# Nanobody substitutions against a bacterial cysteine methyltransferase

The target is a bacterial cysteine methyltransferase: MKEPNERYRNFFHDVYEVVRLIPPGRVSTYGAIAGYLGSRQGARTVGWAMQAAHALSGPEYVPCHRVINRLGVLTGKQFFGSPTAMQEALEAEGVPIIDDQVQDFAQRFWDPSTELQA

Starting nanobody, numbered sequentially along the chain: QVQLVESGGGSVQAGGSLRLSCAASGVVSSIDMMGWFRQAPGKQREFVAAINLGYGTTYYADSVKGRFTITRDNAKNTMYLQMDSLKPEDTAVYYCNADVLTSTDPMIFYWGQGTQVTVSS

Modelled complex:
Amino acid sequence: MKEPNERYRNFFHDVYEVVRLIPPGRVSTYGAIAGYLGSRQGARTVGWAMQAAHALSGPEYVPCHRVINRLGVLTGKQFFGSPTAMQEALEAEGVPIIDDQVQDFAQRFWDPSTELQA
Amino acid sequence: QVQLVESGGGSVQAGGSLRLSCAASGVVSSIDMMGWFRQAPGKQREFVAAINLGYGTTYYADSVKGRFTITRDNAKNTMYLQMDSLKPEDTAVYYCNADVLTSTDPMIFYWGQGTQVTVSS
Repeated sequence: MKEPNERYRNFFHDVYEVVRLIPPGRVSTYGAIAGYLGSRQGARTVGWAMQAAHALSGPEYVPCHRVINRLGVLTGKQFFGSPTAMQEALEAEGVPIIDDQVQDFAQRFWDPSTELQA
Repeated sequence: QVQLVESGGGSVQAGGSLRLSCAASGVVSSIDMMGWFRQAPGKQREFVAAINLGYGTTYYADSVKGRFTITRDNAKNTMYLQMDSLKPEDTAVYYCNADVLTSTDPMIFYWGQGTQVTVSS
């Protein structure tokens, strides 16, 4: 018998879909993604979804390096394979990082609430 | 400022069950979510399950949904992972982790030492 709640996309999968749409060279925040999706649990649950997403690869790949905190800080770097891996991935896309913080954050910010309109 | 201690790991035959516990101590009122990750030799650490301690909302990796159940006992500051219908693929070190609130960074995670689960065919 199918579970009735299996018909709903779970919140982690919704987060993955939004994050996959962040363009290279742009970044978004845990809070902006949570706000777009209407999460009652807020930015922290998006952070847990990013932890879960690191094991996904191939067609399920999620560019977790493009999600940072509201101050532009790479607080998720602990979930990458080395202390510098998140910074290196962003720098490869032309996003400059100094002291674990995205430079020119306002220019690079991608807000799904505005970017994902029709 | 938060310490996490896992227990309940061990060896079991395929189809069996185990119950993992994660006891939290220290500044436990600051914990928002707790969960489990696992890592098999030569593989990346992967998400298993999480629970929001306030709302009770649960999240599961697709590979364990329907077989594993995460629960909490807030009075004991303990989270449990009931693992049923175990498969050899579930063999891994299981790590408890917790997310805590701070005034400056909402994404501070604490990890336990890990507990071994071995499922033989």

Every structure and every effect on binding described here is a computed prediction, not a measurement.

## Trial 1: Tyr59Leu

Problem. Tyr59, in the binder's CDR2, rests against target Phe12 and Thr45. What does leucine do here?

Solution. The variant scores far below the starting sequence, which remains the working design. No reliable binding pose emerges. Leucine is hydrophobic but probably lacks the reach and flat face of the ring.

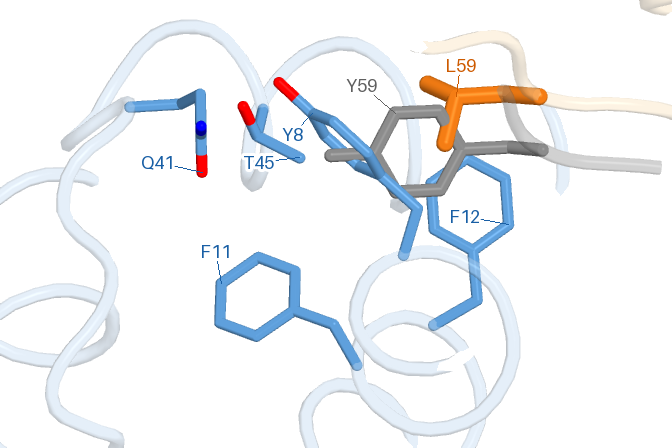
Tyr59Leu near target Phe12 and Thr45, with the old side chain gray, the new one orange and target residues blue. Here and below, any dashes link polar atoms that lie close in one sampled model; the text follows the consensus of the predictions, so the two can differ.

## Trial 2: Gly35Ala

Problem. Gly35, in CDR1, only grazes target Trp48. What follows from adding a methyl group?

Solution. The substitution is predicted to weaken binding greatly, and the binder's placement becomes uncertain. There may be no room for a side chain here.

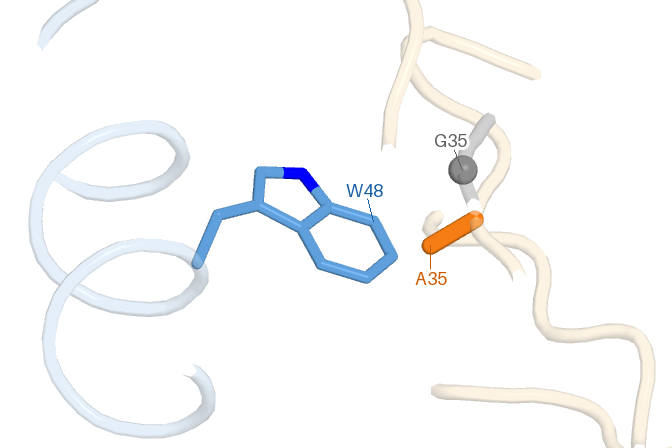
Gly35Ala beside target Trp48.

## Trial 3: Tyr59Asp and Phe109Glu

Problem. Binder Tyr59 meets target Phe12 and Thr45, while Phe109 in CDR3 lies against target Trp48, Gln51 and Phe79. How do acids fare in their place?

Solution. This variant is expected to be a much weaker binder and has no dependable pose. Putting charges against aromatic surfaces is probably costly, though neither substitution is isolated.

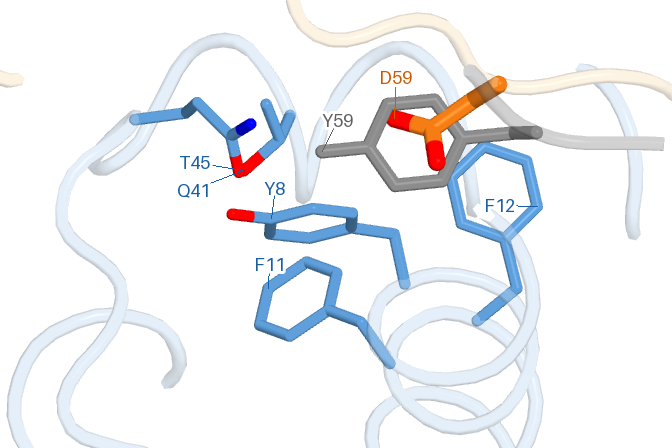
Tyr59Asp near target Phe11, Phe12 and Thr45.

## Trial 4: Met33Phe

Problem. Met33, in CDR1, leans on target Trp48. How does an aromatic ring compare?

Solution. It scores far below the working design. Phe33 touches target Thr45 and Trp48, and CDR3 gains contacts with target Tyr30, Ala43 and Phe79. These contacts do not explain the drop; perhaps a rigid ring fits less comfortably than flexible methionine.

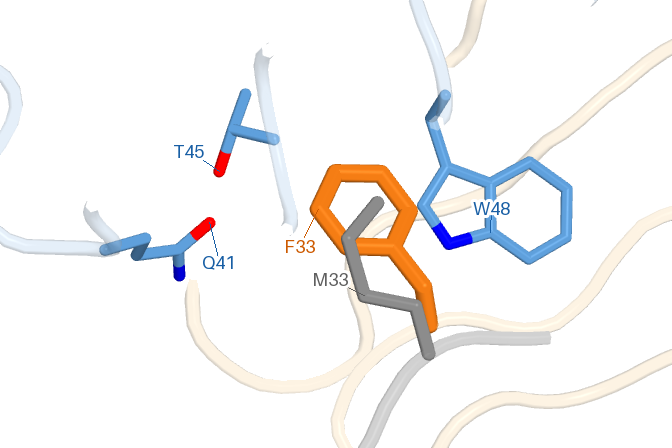
Met33Phe beside target Thr45 and Trp48.

## Trial 5: Met107Gln

Problem. Met107, in CDR3, sits against target Tyr30, Arg44 and Gly47. What does a polar side chain of similar length do?

Solution. Met107Gln is predicted to strengthen binding and enters the working design. Gln107 still lies against target Arg44 and now hydrogen bonds to its backbone, plausibly anchoring the loop. Hydrogen bonds also appear from binder Tyr59 to target Gln41 and from binder Asp105 to target Asn69.

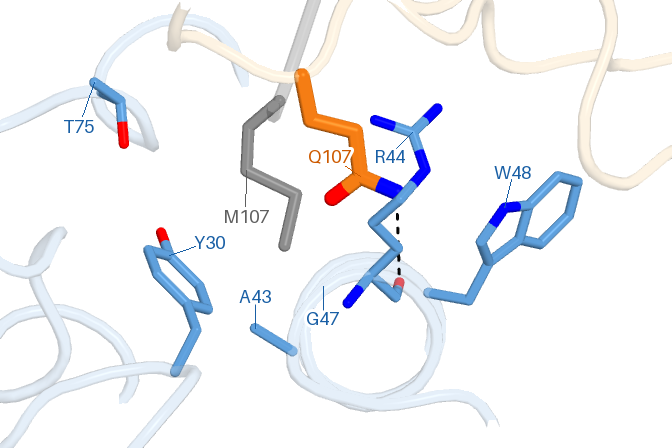
Met107Gln among target Tyr30, Arg44 and Gly47.

## Trial 6: Thr57Ile

Problem. Thr57, in CDR2, hydrogen bonds to target Gln41. What happens when isoleucine removes the hydroxyl?

Solution. The variant scores about level with the working design and is not kept. Ile57 meets target Tyr8 instead, so hydrophobic contact may offset the lost bond.

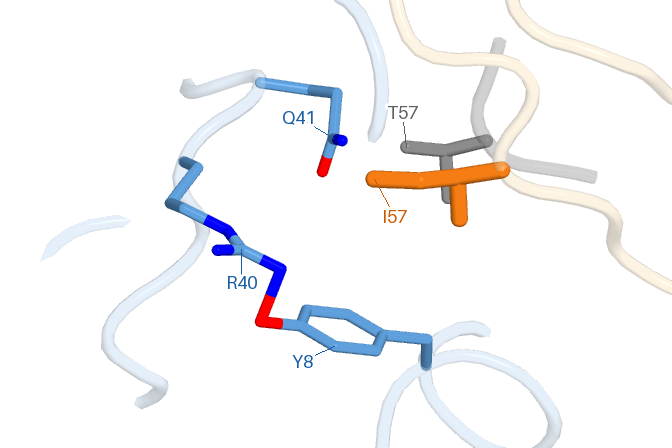
Thr57Ile near target Tyr8 and Gln41.

## Trial 7: Gly35Glu

Problem. Binder Gly35 lies just within reach of target Trp48. What does a long, acidic side chain do there?

Solution. Predicted binding weakens sharply, with no trustworthy pose. Since even alanine is poorly tolerated, crowding is a simpler explanation than charge alone.

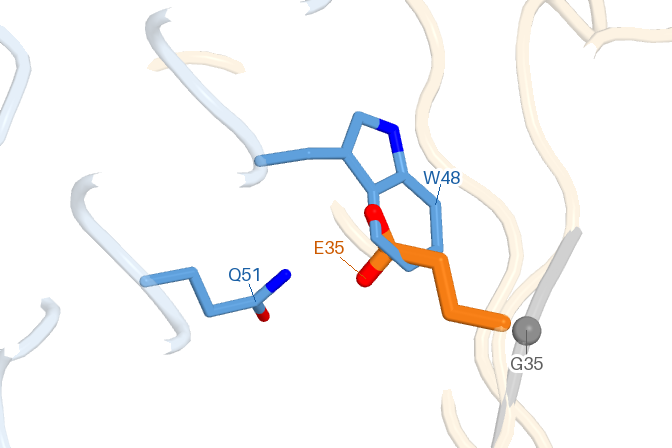
Gly35Glu laid onto the earlier design's pose, near target Trp48 and Gln51.

## Trial 8: Met33Val

Problem. Binder Met33 contacts target Trp48. How does short, branched valine compare?

Solution. A far weaker binder is expected, and its placement is unresolved. With both valine and phenylalanine disfavored, this position seems to need methionine's length and flexibility as well as its hydrophobicity.

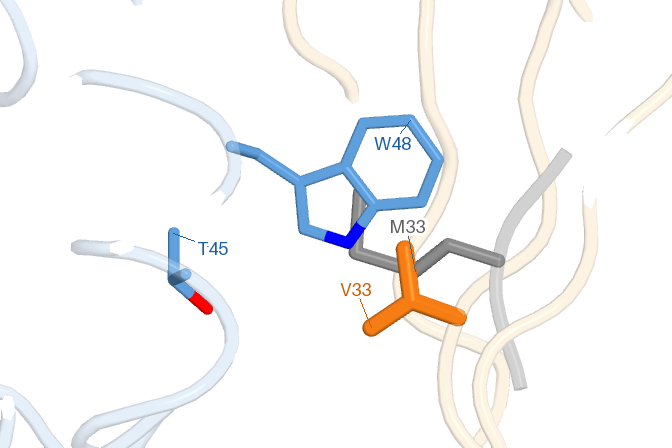
Met33Val beside target Thr45 and Trp48.

## Trial 9: Gly35Asn and Phe109Trp

Problem. Binder Gly35 skims target Trp48, and binder Phe109 contacts target Trp48, Gln51 and Phe79. What comes of enlarging both?

Solution. The pair scores far below the working design and yields no reliable complex. Asn35 could suffice, given the other substitutions there, so the effect of Trp109 remains unknown.

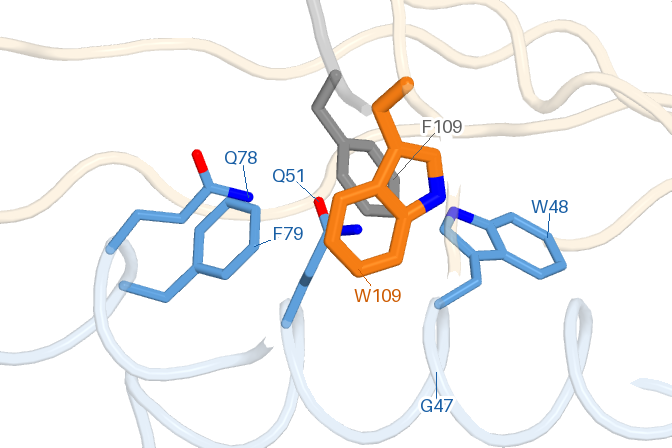
Phe109Trp among target Trp48, Gln51 and Phe79.

## Trial 10: Ala50Asn and Asp99Val

Problem. Ala50 in CDR2 and Asp99 in CDR3 both touch target Trp48. Asp99 also hydrogen bonds to it and forms a salt bridge with target Arg44. What if the first becomes polar and the second nonpolar?

Solution. Binding is predicted to weaken greatly, leaving the pose uncertain. Valine cannot make aspartate's polar bonds, and asparagine may crowd the tryptophan. Either could be responsible.

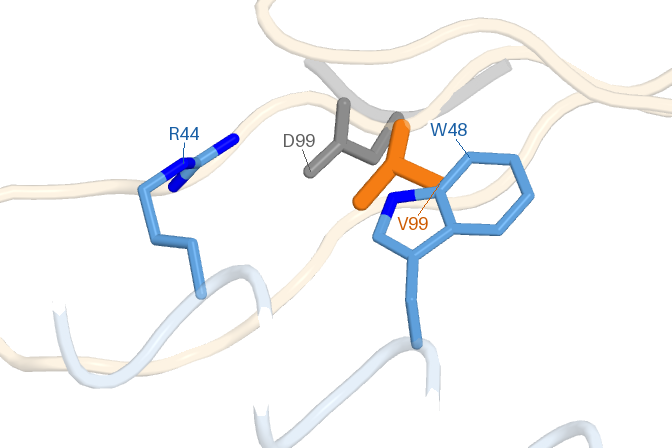
Asp99Val laid onto the earlier design's pose, beside target Arg44 and Trp48.

## Trial 11: Asp32Leu and Met33Val

Problem. In CDR1, Asp32 lies against target Arg44 in a salt bridge, and Met33 touches target Trp48. How do two branched hydrophobic residues fare?

Solution. They score far below the working design, without a dependable pose. Met33Val does this alone, so the trial says little about Leu32.

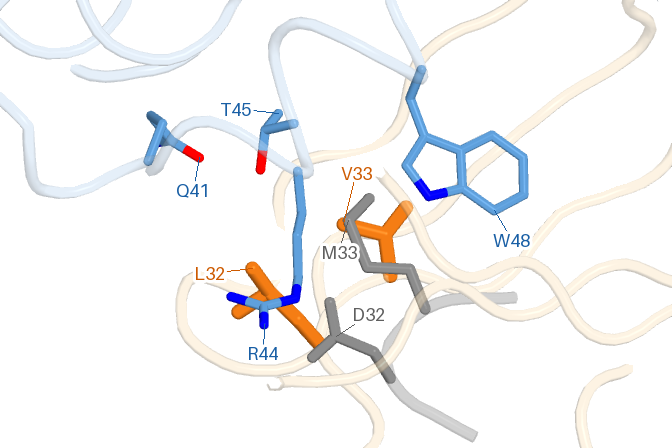
Asp32Leu and Met33Val near target Arg44 and Trp48.

## Trial 12: Asp32Gly and Thr57Ile

Problem. Binder Asp32 pairs with the charge of target Arg44, and binder Thr57 hydrogen bonds to target Gln41. What follows from removing both polar groups?

Solution. The variant is expected to be a stronger binder, and both substitutions join the working design. Gly32 only brushes target Arg44, while Ile57 rests on target Gln41. Binder Met33 and Asp99 now pack against Arg44, although hydrogen bonds from binder Val100 to Arg44 and binder Asp105 to target Asn69 disappear.

Thr57Ile alone makes little difference, which points to Gly32 or to the combination. Removing the side chain may let the arginine settle against its other partners.

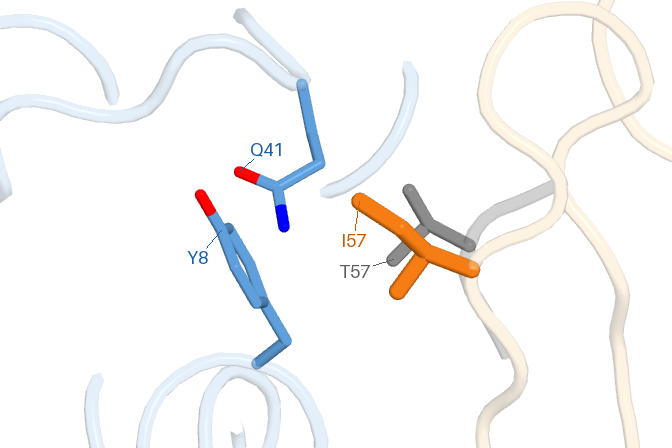
Thr57Ile with target Tyr8 and Gln41.

## Trial 13: Pro106Ile

Problem. In the working design, Pro106 of CDR3 makes only glancing contact with target Asn69 and Thr75. What does isoleucine change?

Solution. Pro106Ile scores above the working design and is carried forward. Ile106 packs against target Thr75, binder Asp105 gains a salt bridge with target Arg70, and binder Tyr59 reaches target Phe11. Both the added bulk and the release of proline's backbone constraint may help the loop fit.

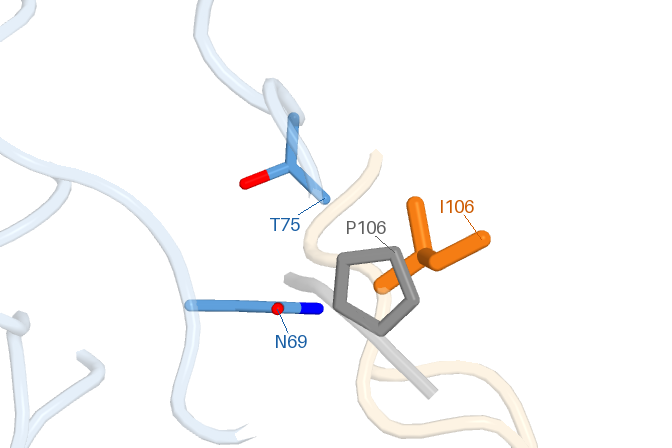
Pro106Ile near target Asn69 and Thr75.

## Trial 14: Tyr55Arg

Problem. Tyr55, in CDR2, lies along target Arg40 and Gln41. How does a positive charge fare here?

Solution. Predicted binding is essentially unchanged, so tyrosine stays. Arg55 hardly reaches either target residue, suggesting that this packing contributes little.

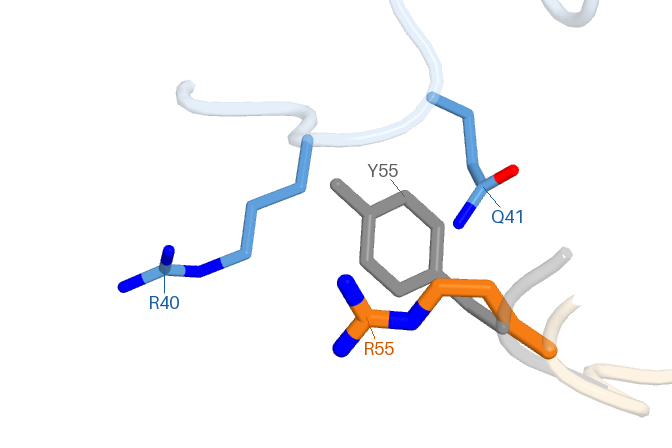
Tyr55Arg near target Arg40 and Gln41.

## Trial 15: Leu101Met

Problem. Leu101, in CDR3, flanks target Arg44. What does unbranched methionine do?

Solution. The two designs score about alike, and leucine stays. Met101 keeps the contact, and binder Ile57 rests more closely on target Gln41. Either side chain apparently can cover the arginine.

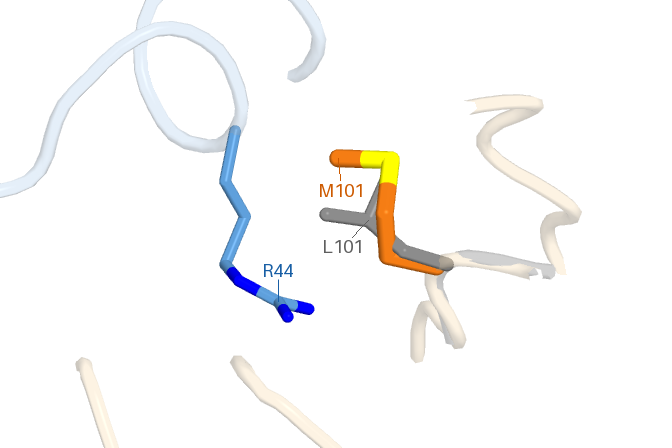
Leu101Met beside target Arg44.

## Trial 16: Tyr55Trp

Problem. Binder Tyr55 contacts target Arg40 and Gln41. What does a larger ring system do?

Solution. The variant is expected to bind about equally well and is set aside. Trp55 merely grazes target Arg40, again suggesting a tolerant position.

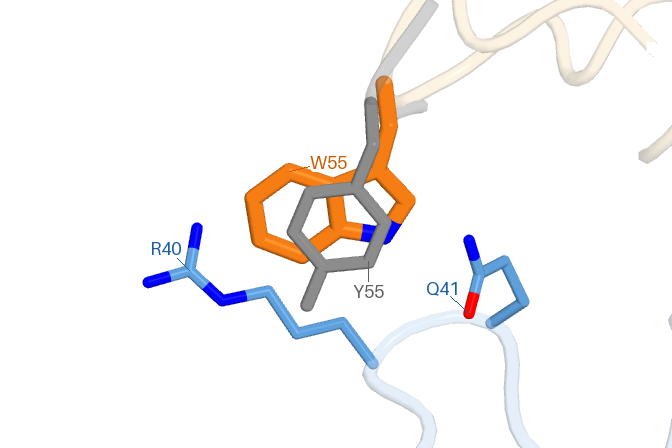
Tyr55Trp near target Arg40 and Gln41.

## Trial 17: Gly32Asn and Gln107Met

Problem. Binder Gly32 scarcely meets target Arg44, whose backbone hydrogen bonds to binder Gln107. What happens with asparagine at 32 and the original methionine at 107?

Solution. The pair scores below the working design. Both new side chains touch Arg44, but the backbone hydrogen bond is gone. Binder Met33 loses contact with Arg44 and binder Phe37 with target Ala52, while binder Phe47 gains target Trp48. The result fits the earlier gains at these positions, though it cannot be assigned to either substitution.

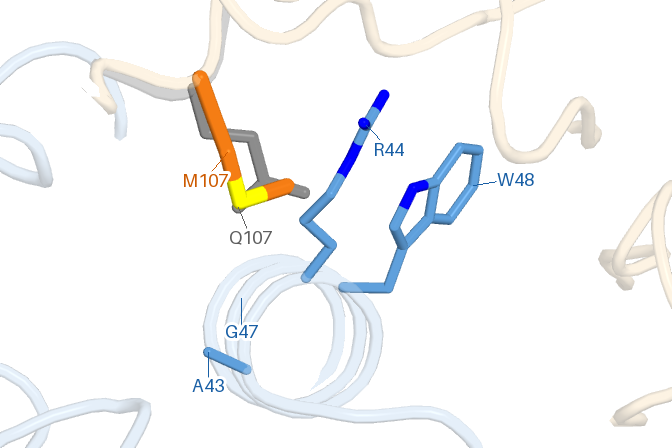
Gln107Met near target Arg44, Gly47 and Trp48.

## Trial 18: Asp99Glu and Leu101Phe

Problem. Binder Asp99 forms a salt bridge with target Arg44 and a hydrogen bond with target Trp48, while binder Leu101 borders Arg44. What if both grow but keep their chemical character?

Solution. The pair is predicted to weaken binding severely, and no reliable pose is found. Glutamate may overshoot the bonding geometry, or phenylalanine may crowd the arginine; the trial cannot separate them.

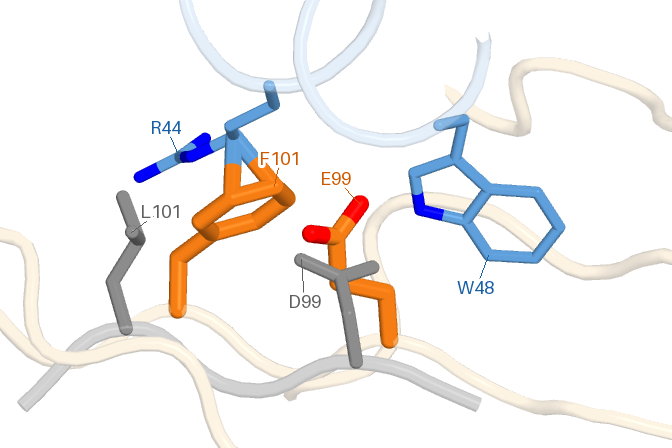
Asp99Glu and Leu101Phe beside target Arg44 and Trp48.

## Trial 19: Thr104Ile

Problem. Thr104, in CDR3, lightly brushes target Leu71. What does a more hydrophobic residue do?

Solution. It scores about the same as the working design and is not adopted. Ile104 also only skims the leucine, probably too distant for useful packing.

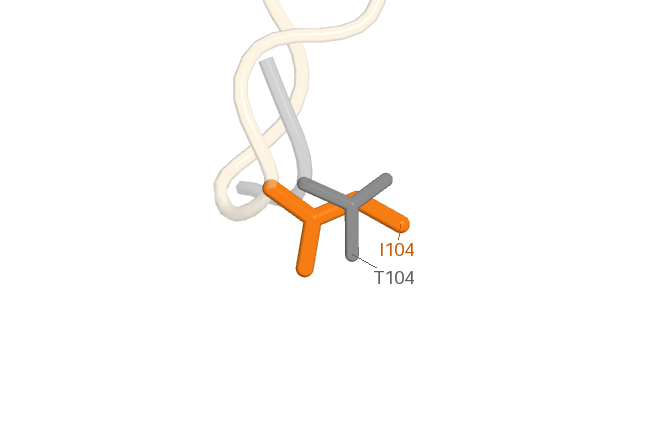
Thr104Ile, with no target residue close enough to be drawn.

## The design with Asp32Gly, Thr57Ile, Pro106Ile and Met107Gln

The best design overall comes from trial 13 and is expected to be a much stronger binder than the starting nanobody.

Final sequence: QVQLVESGGGSVQAGGSLRLSCAASGVVSSIGMMGWFRQAPGKQREFVAAINLGYGITYYADSVKGRFTITRDNAKNTMYLQMDSLKPEDTAVYYCNADVLTSTDIQIFYWGQGTQVTVSS

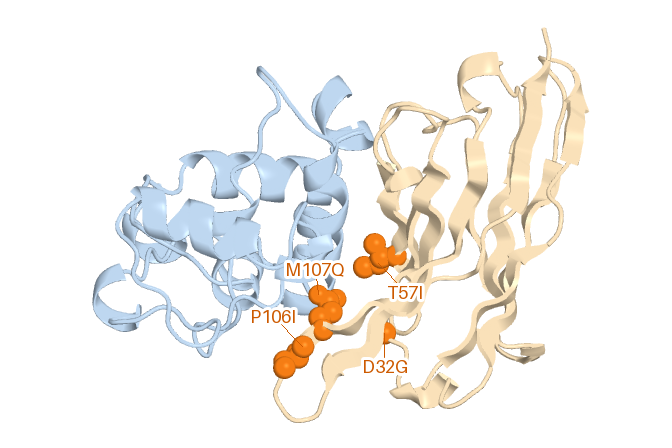
The final complex, with the target pale blue, the binder pale orange and side chains that differ from the start as orange spheres.

## What this target wants from a binder

The predictions favor a close fit around target Trp48 and Arg44. Binder Met33, Phe37, Ala50, Asn97, Asp99 and Phe109 surround the tryptophan, with flexible methionine preferred at 33 and no side chain at 35. The arginine takes a salt bridge from binder Asp99, cover from leucine or methionine at 101, and a hydrogen bond to its backbone from Gln107. Support for keeping Ala50, Asp99 and Phe109 comes only from contacts and paired substitutions.

Beyond that center, the predictions favor binder Tyr59 against target Phe11, Phe12 and Thr45, binder Ile106 against target Thr75, and binder Gly32 together with Ile57. Binder positions 55 and 104 tolerate the substitutions tried without benefit.

They argue against adding a side chain at 35, putting a ring or a short branched residue at 33, removing the ring at 59, or enlarging 99 and 101 together. Extra contacts alone do not guarantee stronger predicted binding, as Met33Phe shows.